Fitting a minibinder to a bacterial ATP-binding protein

A tryptophan lies on a strand of our target, an ATP-binding protein from Actinomycetes, offering its broad ring to a partner. Around it are a leucine, a glutamate and loops bearing prolines and an isoleucine. Our binder is a helical miniprotein of 87 residues. All the structures and binding effects here are computed predictions, not experimental findings.

Here is the target: MGPHGDSDSRAHPPPDGYLTRAGYALDGGPGCISDARHHATAFLDDARAAHHLTVSERARDLTELVVSELVTNALKYAPGPVLMELCVSTESVDVVVWDSDPTVPAALAFDPGRIGRHGMEIVRAVTTGLFVEQEPIGKRITARIALTGAPSLA

And here is the starting binder: NREFRRLIRQLRRLRRRLARAKNLKELDEVKSEAFLIYWDYYQLSQREGSGSPDAKEVLRLLKEILQEYKKKRRREKKKEKKKKKKQ

This is the structural model for those sequences.
Amino acid sequence: MGPHGDSDSRAHPPPDGYLTRAGYALDGGPGCISDARHHATAFLDDARAAHHLTVSERARDLTELVVSELVTNALKYAPGPVLMELCVSTESVDVVVWDSDPTVPAALAFDPGRIGRHGMEIVRAVTTGLFVEQEPIGKRITARIALTGAPSLA
Amino acid sequence: NREFRRLIRQLRRLRRRLARAKNLKELDEVKSEAFLIYWDYYQLSQREGSGSPDAKEVLRLLKEILQEYKKKRRREKKKEKKKKKKQ
């Protein structure tokens, strides 16, 4: 990890790189979060089939939850377009959400004292990495979710 | 390359539109378009890299447009607050 600037809080790419990735522009209207969840489910199904990945039911459920929470968060800060990218490696899926407001969510900096009630606290608890990066326009949040949750029987 | 230069032209047109914007709605439409142009840049840079002078110019223009947007939005918000109080 290099010097600590805005760009230095970036999510580290996985060691082997990404096997596949897909990007989505969400319009921020009604049904946008449901659409985002369906994109994530389809993405994981396609990645599993294409690359013979093990994707546990838990990983699927957590990915849908994380997508919902990150898109909800983006819409609170910046009504309008939300950009989402899904990137999968052999061991994890990254959910990346951009919005056009550079303000870091207070939930990442402040806990109002109730465990498990705040969406971003839930995301942090269920992911193996959670990163916030300022961008030339807006910000992006990356949540990394382990694909393994199934028994490791050959 | 030709695709980064297209984005530069789009941003120059958007900057002119920003200068002409008269209210918060028009300003926020400019911000939304800048954000979508940034998405195009991001996807292009994944394919082509981001080290070329044209790619760097796209980012420079985006940063300048955002700065101008923020300044103009603050002024426009103050104007709307003043009008509301005078009513």
């Amino acid at each position: 990890m290099g010097p600590h600037g805005d760009s230095d809080s970036r999510a580290h790419p996985p060691p082997d790189g990404y096997l596949t990735r897909a990007g989505y522009a969400l319009d921020g209207g009604p049904g946008c979060i449901s659409d985002a969840r369906h994109h994530a489910t389809a993405f994981l199904d396609d990645a599993r089939a294409a690359h013979h990945l093990t994707v546990s039911e838990r990983a699927r459920d957590l990915t849908e939850l994380v997508v919902s929470e990150l898109v909800t968060n983006a819409l609170k800060y910046a009504p309008g377009p939300v950009l989402m990218e899904l990137c999968v490696s052999t061991e994890s899926v990254d959910v990346v959400v951009w919005d056009s407001d550079p303000t870091v969510p207070a939930a990442l900096a402040f806990d109002p004292g109730r465990i498990g009630r705040h969406g971003m606290e839930i995301v942090r608890a269920v992911t193996t990495g959670l990163f916030v990066e300022q961008e030339p326009i807006g910000k992006r949040i990356t949540a990394r979710i382990a694909l393994t949750g199934a028994p490791s029987l050959a | 390359n030709r695709e980064f230069r297209r984005l530069i032209r789009q941003l120059r047109r958007l900057r002119r539109r920003l200068a002409r914007a008269k209210n918060l709605k028009e300003l926020d439409e400019v911000k939304s378009e800048a954000f979508l142009i940034y998405w195009d840049y991001y996807q292009l840079s994944q394919r082509e890299g981001s080290g070329s002078p044209d790619a760097k110019e796209v980012l420079r223009l985006l940063k300048e447009i955002l700065q101008e947007y923020k300044k103009k939005r603050r002024r426009e918000k103050k104007k709307e607050k003043k009008k509301k109080k005078k009513q």

That tryptophan is the target's Trp98. The binder lays its second helix across it, while its third helix meets the target's loop at Pro136 and Ile137. Each trial makes two swaps in the current lead, which to begin with is the starting binder.

We begin with tryptophan 39 to tyrosine and tyrosine 42 to histidine, both on the second helix. Trp39 rests on the target's Gly23, Leu83 and Trp98, while Tyr42 touches Trp98 and hydrogen bonds to Glu85. The pair helps predicted binding and becomes the current lead. Both new rings keep the target's Trp98, though the Gly23 and Glu85 contacts go. The binder's Leu36 now reaches Pro81 and Leu83, and its Tyr38 reaches Trp98, so smaller rings may let the helix settle closer.

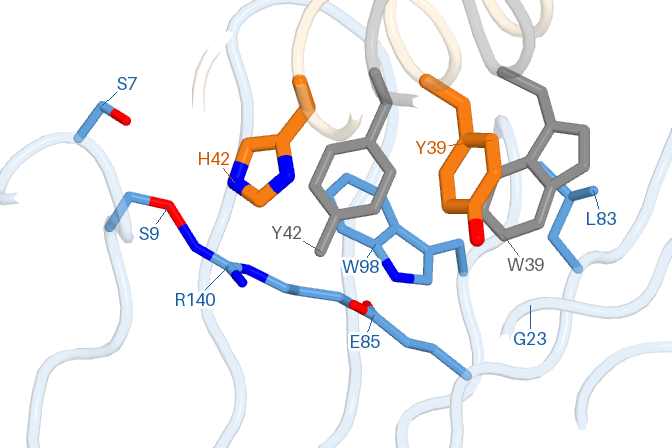
Tryptophan 39 to tyrosine and tyrosine 42 to histidine near the target's Leu83, Glu85 and Trp98, with old side chains gray, new ones orange and target residues blue. Only one of the repeated predictions is pictured each time, with dashes for its possible hydrogen bonds; only those that persist from model to model count as bonds in the text.

Next come lysine 31 to tryptophan and tyrosine 38 to methionine. Lys31 hydrogen bonds to the backbone of the target's Ser100 and leans on Ile137. Tyr38 lies against Trp98, Pro136 and Ile137 and bonds to Glu135. Against the current lead, the computed outcome is strongly negative. No reliable binding arrangement emerges, perhaps because both swaps give up a hydrogen bond.

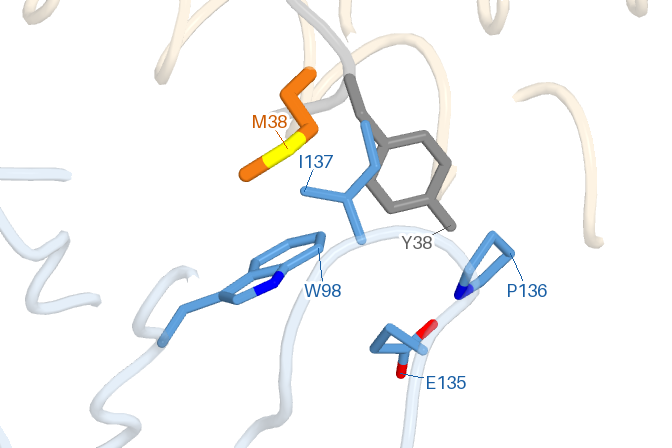
Tyrosine 38 to methionine beside the target's Trp98, Glu135, Pro136 and Ile137.

Now take tyrosine 39 to threonine and leucine 66 to tyrosine. Tyr39 covers the target's Leu83 and Trp98, and Leu66, on the third helix, touches Ile137. The prediction is greatly impaired binding. The new residues keep those partners, but the binder shifts, losing Lys31's bond to Ser100 and Leu36's contact with Leu83. Threonine may fill too little space, or tyrosine too much.

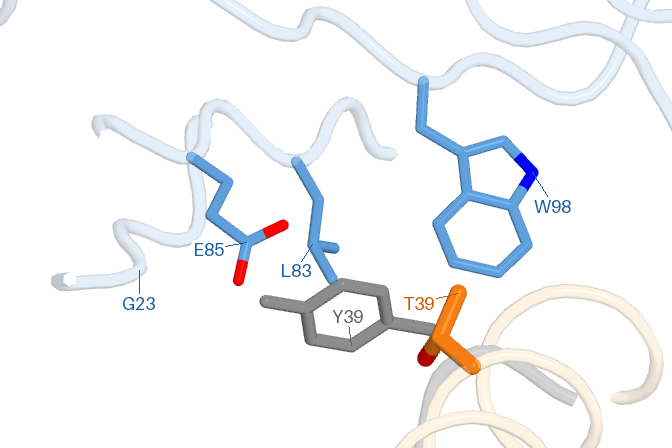
Tyrosine 39 to threonine by the target's Leu83 and Trp98.

Consider phenylalanine 35 to serine with histidine 42 to glutamate. Phe35 nestles among the target's Pro81, Leu83, Trp98, Asp99, Ser100 and Ile137, and His42 sits on Trp98. If we introduce these, we expect far looser binding. The binder has no convincing placement. Serine would leave a largely hydrophobic hollow empty, and glutamate would bring negative charge near the target's Glu85 and Glu135.

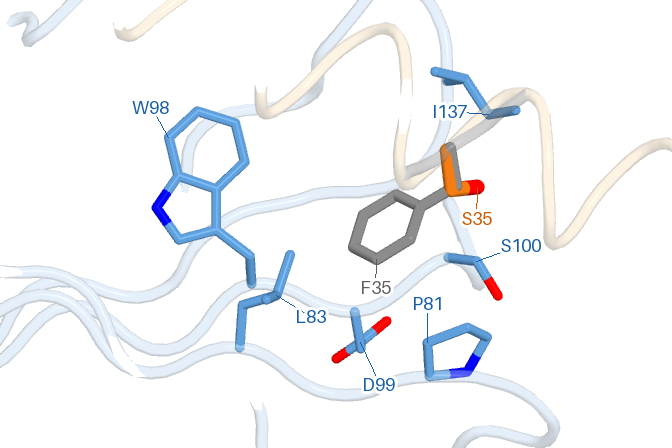
Phenylalanine 35 to serine among the target's Pro81, Leu83, Trp98 and Ile137, with the variant laid onto the earlier design's pose.

We turn to lysine 31 to leucine and tyrosine 38 to lysine, replacing the side chains that bond to the target's Ser100 and Glu135. When these are applied, the predicted hold on the target weakens drastically. Again the docking is uncertain. Leucine's side chain cannot hydrogen bond, and a charged lysine may sit poorly beside the target's Ile137.

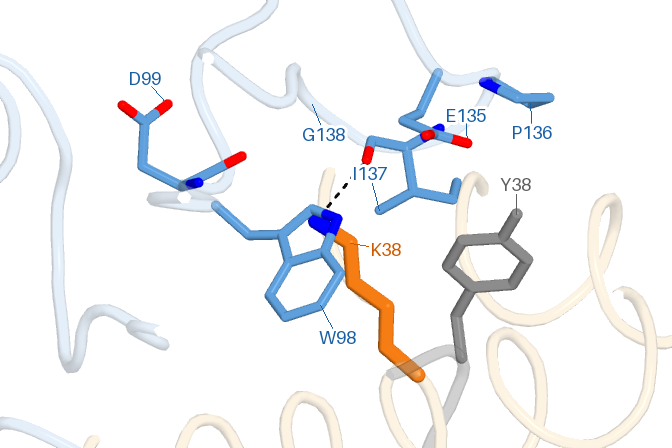
Tyrosine 38 to lysine near the target's Trp98, Glu135 and Ile137.

The next trial pairs tyrosine 39 to leucine with serine 50 to arginine. Tyr39 lies over the target's Leu83 and Trp98, whereas Ser50, in a binder loop, only grazes Ser7. This hurts predicted binding badly. Arg50 finds no lasting partner. Leu39 keeps the tyrosine's partners, but the binder's Phe35 and Leu36 both lose Leu83, suggesting that a broad ring at 39 helps seat its neighbors.

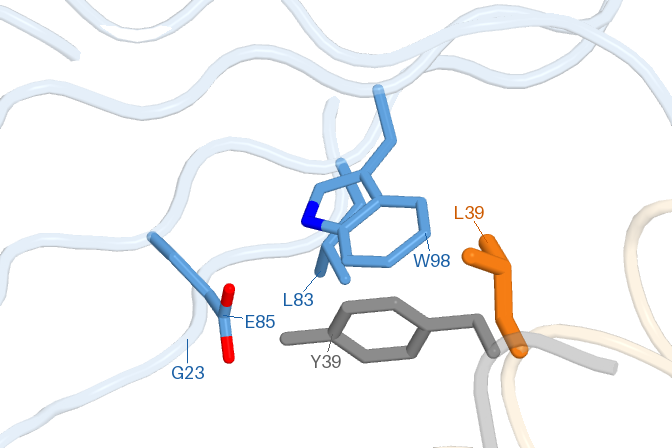
Tyrosine 39 to leucine by the target's Leu83 and Trp98.

Then we have lysine 31 to arginine and serine 32 to aspartate. Lys31 bonds to the target's Ser100 backbone, and Ser32 touches Pro81. The computed result is negative relative to the current lead. Asp32 stays on Pro81, but Arg31 merely brushes Pro79, Ser100 and Ile137. The hydrogen bond is gone, so positive charge alone seems insufficient here.

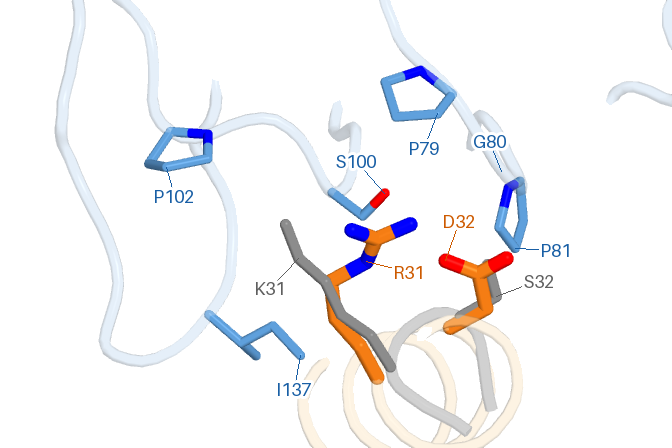
Lysine 31 to arginine and serine 32 to aspartate near the target's Pro79, Pro81 and Ser100.

Serine 32 to aspartate appears again, now with leucine 66 to valine. The old residues touch the target's Pro81 and Ile137, respectively. The model gives improved binding, and this becomes the current lead. Both contacts survive, the binder's Lys63 gains Pro136, and Lys31 still bonds to Ser100, though no longer through the backbone. Valine may let the third helix approach more closely. Either swap could carry the gain, but arginine now looks the likelier cause of the previous loss.

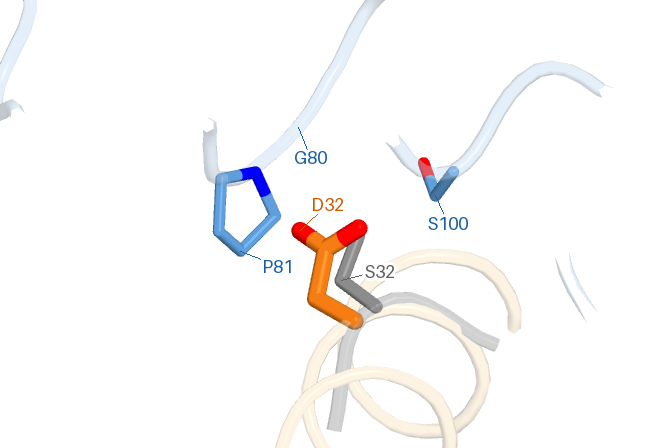
Serine 32 to aspartate beside the target's Gly80, Pro81 and Ser100.

At the edge of the site, we try glutamine 46 to histidine and glutamine 67 to leucine. Gln46 skims the target's Arg21, and Gln67 has no consistent contact. With these in place, we expect looser binding. Yet His46 lies against Arg21 and hydrogen bonds to it, while Leu67 stays clear of the target. The contacts do not explain this loss.

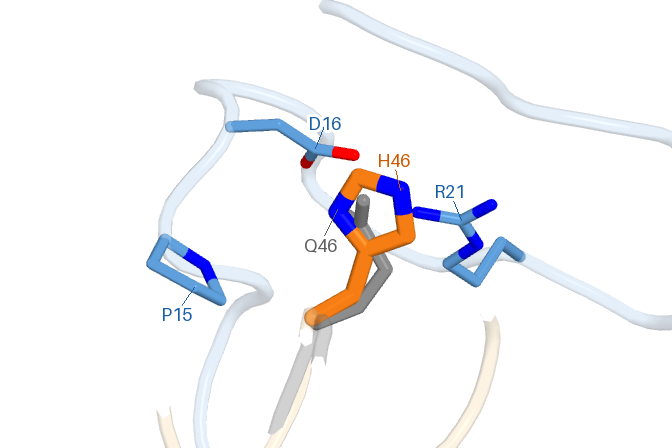
Glutamine 46 to histidine near the target's Arg21, with the old binder laid onto the new pose.

Now for phenylalanine 35 to methionine and leucine 62 to glutamine. Phe35 fills the hollow beside the target's Trp98, and Leu62 lightly touches Pro136 and Ile137. With these applied, binding should weaken greatly. Met35 reaches the same partners and the binder's His42 gains a bond to Glu85, although Leu36 loses Pro81. A flexible chain may replace a flat ring poorly, or polar Gln62 may disturb the binder's own packing.

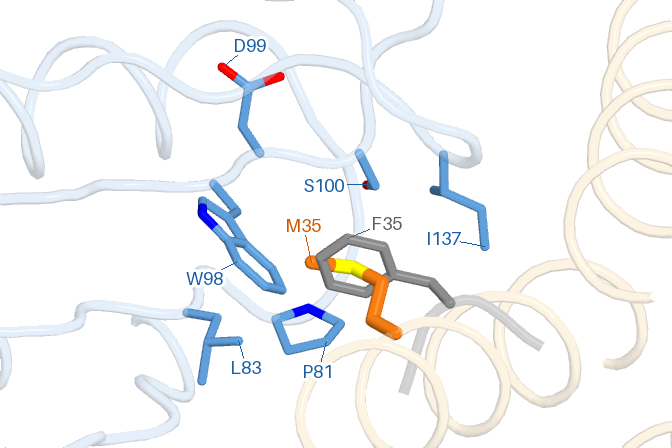
Phenylalanine 35 to methionine among the target's Pro81, Leu83, Trp98 and Ile137.

We move to lysine 31 to proline and tyrosine 39 to histidine. Lys31 bonds to the target's Ser100, and Tyr39 rests on Leu83 and Trp98. These swaps do heavy damage to predicted binding, leaving no trustworthy pose. Proline tends to break a helix, and histidine offers a smaller, more polar cover for a greasy patch.

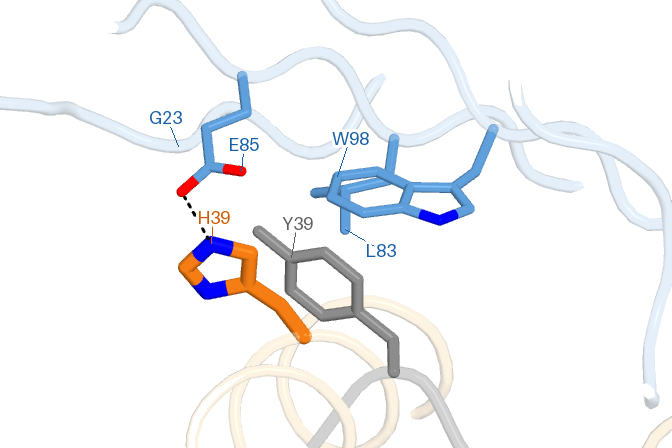
Tyrosine 39 to histidine by the target's Leu83 and Trp98.

Next are aspartate 32 to asparagine and leucine 59 to isoleucine. Asp32 touches the target's Pro81, and Leu59 just reaches Pro136. The computed outcome is essentially flat, so the current lead stays. Asn32 keeps Pro81, while Ile59 has no regular contact. Negative charge at 32 therefore seems dispensable.

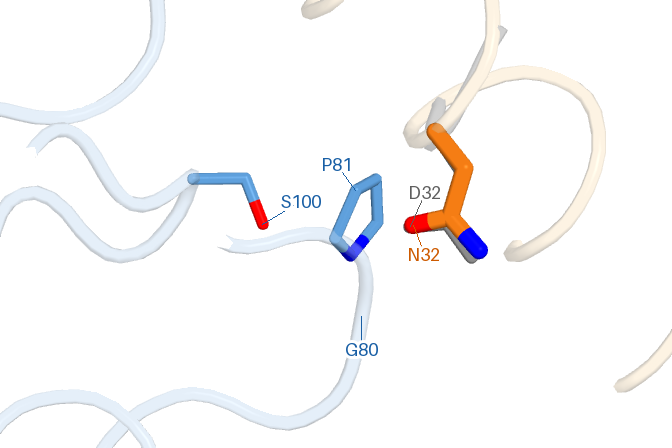
Aspartate 32 to asparagine beside the target's Pro81.

Take tyrosine 38 to glutamine with valine 66 to glutamine. Tyr38 spans the target's Trp98, Pro136 and Ile137 and bonds to Glu135, while Val66 touches Ile137. The prediction is improved binding, and we carry both swaps forward. Gln38 hydrogen bonds to the Ile137 backbone, and Gln66 lies along Pro136 and Ile137. The binder's His42 takes over the bond to Glu135, and Leu62 gains Pro136. Slender, neutral amides plausibly suit a loop offering both backbone and hydrophobic surface.

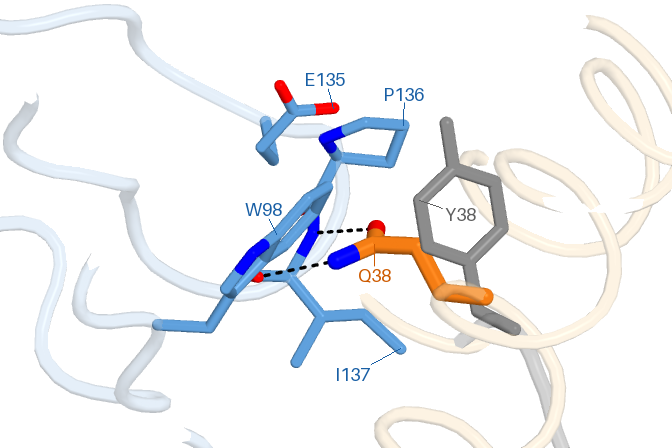
Tyrosine 38 to glutamine near the target's Glu135, Pro136 and Ile137.

Here are phenylalanine 35 to leucine and histidine 42 to asparagine. Phe35 occupies its hollow, and His42 touches the target's Trp98 and bonds to Glu135. If we introduce them, we expect much looser binding. No dependable complex is predicted. Both swaps remove a ring from beside Trp98, and either could be responsible.

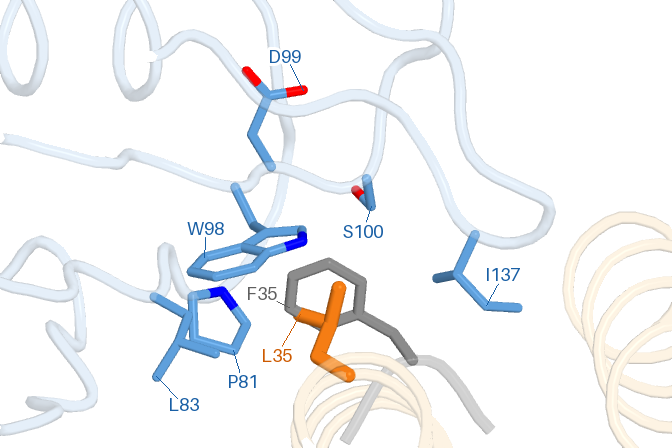
Phenylalanine 35 to leucine among the target's Pro81, Leu83, Trp98 and Ile137.

Tyrosine 39 to tryptophan and glutamine 66 to leucine restore two starting residues. Tyr39 covers the target's Leu83 and Trp98, and Gln66 meets Pro136 and Ile137. With this pair, the modelled grip weakens. Trp39 adds Gly23 and Glu85, but the binder's His42 switches its bond from Glu135 to Glu85, and neither residue 62 nor 66 touches Pro136. The wider ring's reach may not make up for a poorer hold on the loop.

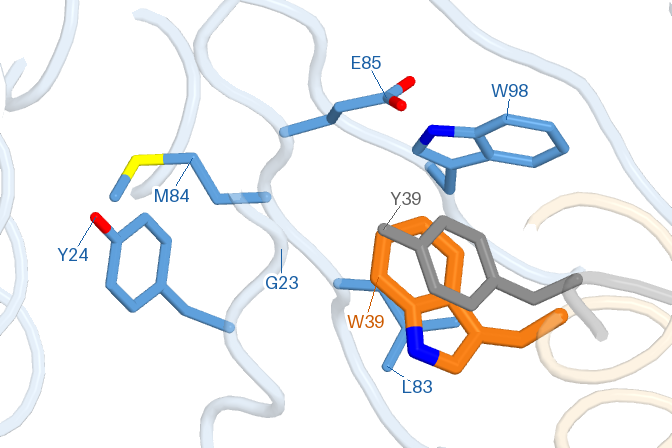
Tyrosine 39 to tryptophan by the target's Gly23, Leu83, Glu85 and Trp98.

We also try glutamine 38 to asparagine and serine 50 to asparagine. Gln38 bonds to the target's Ile137 backbone, while Ser50 has no stable partner. The pair hurts predicted binding. Asn38 bonds to Glu135 instead, Asn50 grazes Asp6, and the binder's Leu36 loses Leu83. Asparagine is probably too short to keep glutamine's backbone bond.

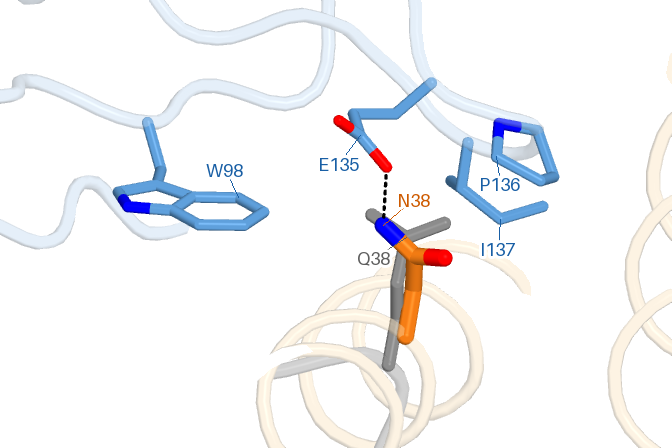
Glutamine 38 to asparagine near the target's Glu135 and Ile137.

The best design overall is thus the one from the double glutamine trial. It differs from the start by Asp32, Gln38, Tyr39, His42 and Gln66, and is predicted to bind far better, with a confidently modelled interface.

Its sequence is: NREFRRLIRQLRRLRRRLARAKNLKELDEVKDEAFLIQYDYHQLSQREGSGSPDAKEVLRLLKEIQQEYKKKRRREKKKEKKKKKKQ

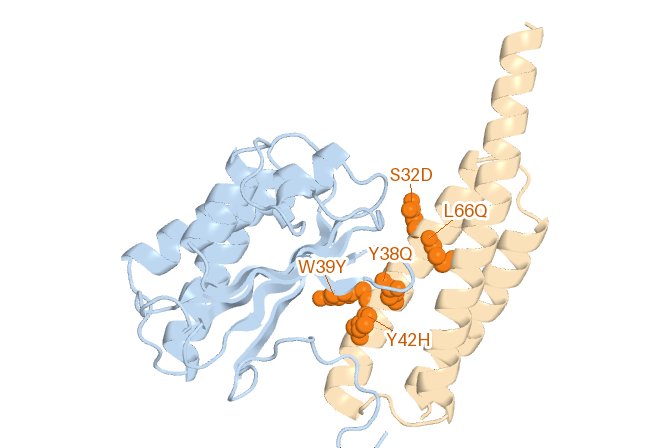
The whole final complex, with the target pale blue, the binder pale orange and side chains that differ from the start as orange spheres.

So what does this target want? Bearing in mind that swaps always came in pairs, the predictions favor a ring-rich center on the binder: phenylalanine at 35 in the hollow beside the target's Trp98, tyrosine at 39 over Leu83 and Trp98, and histidine at 42 between Trp98 and Glu135. Leucine at 36 adds packing on Pro81 and Leu83.

Around that center, they favor lysine at 31 for the target's Ser100, a small polar residue at 32 for Pro81, and glutamines at 38 and 66 for the Pro136 and Ile137 loop, supported by the binder's Leu59, Leu62 and Lys63. At the rim, the binder's Gln43 and Gln46 bond to the target's Glu85 and Arg21. The predictions discourage replacing Lys31, removing the ring at 35 or 42, going smaller than tyrosine at 39, or shortening Gln38 to asparagine.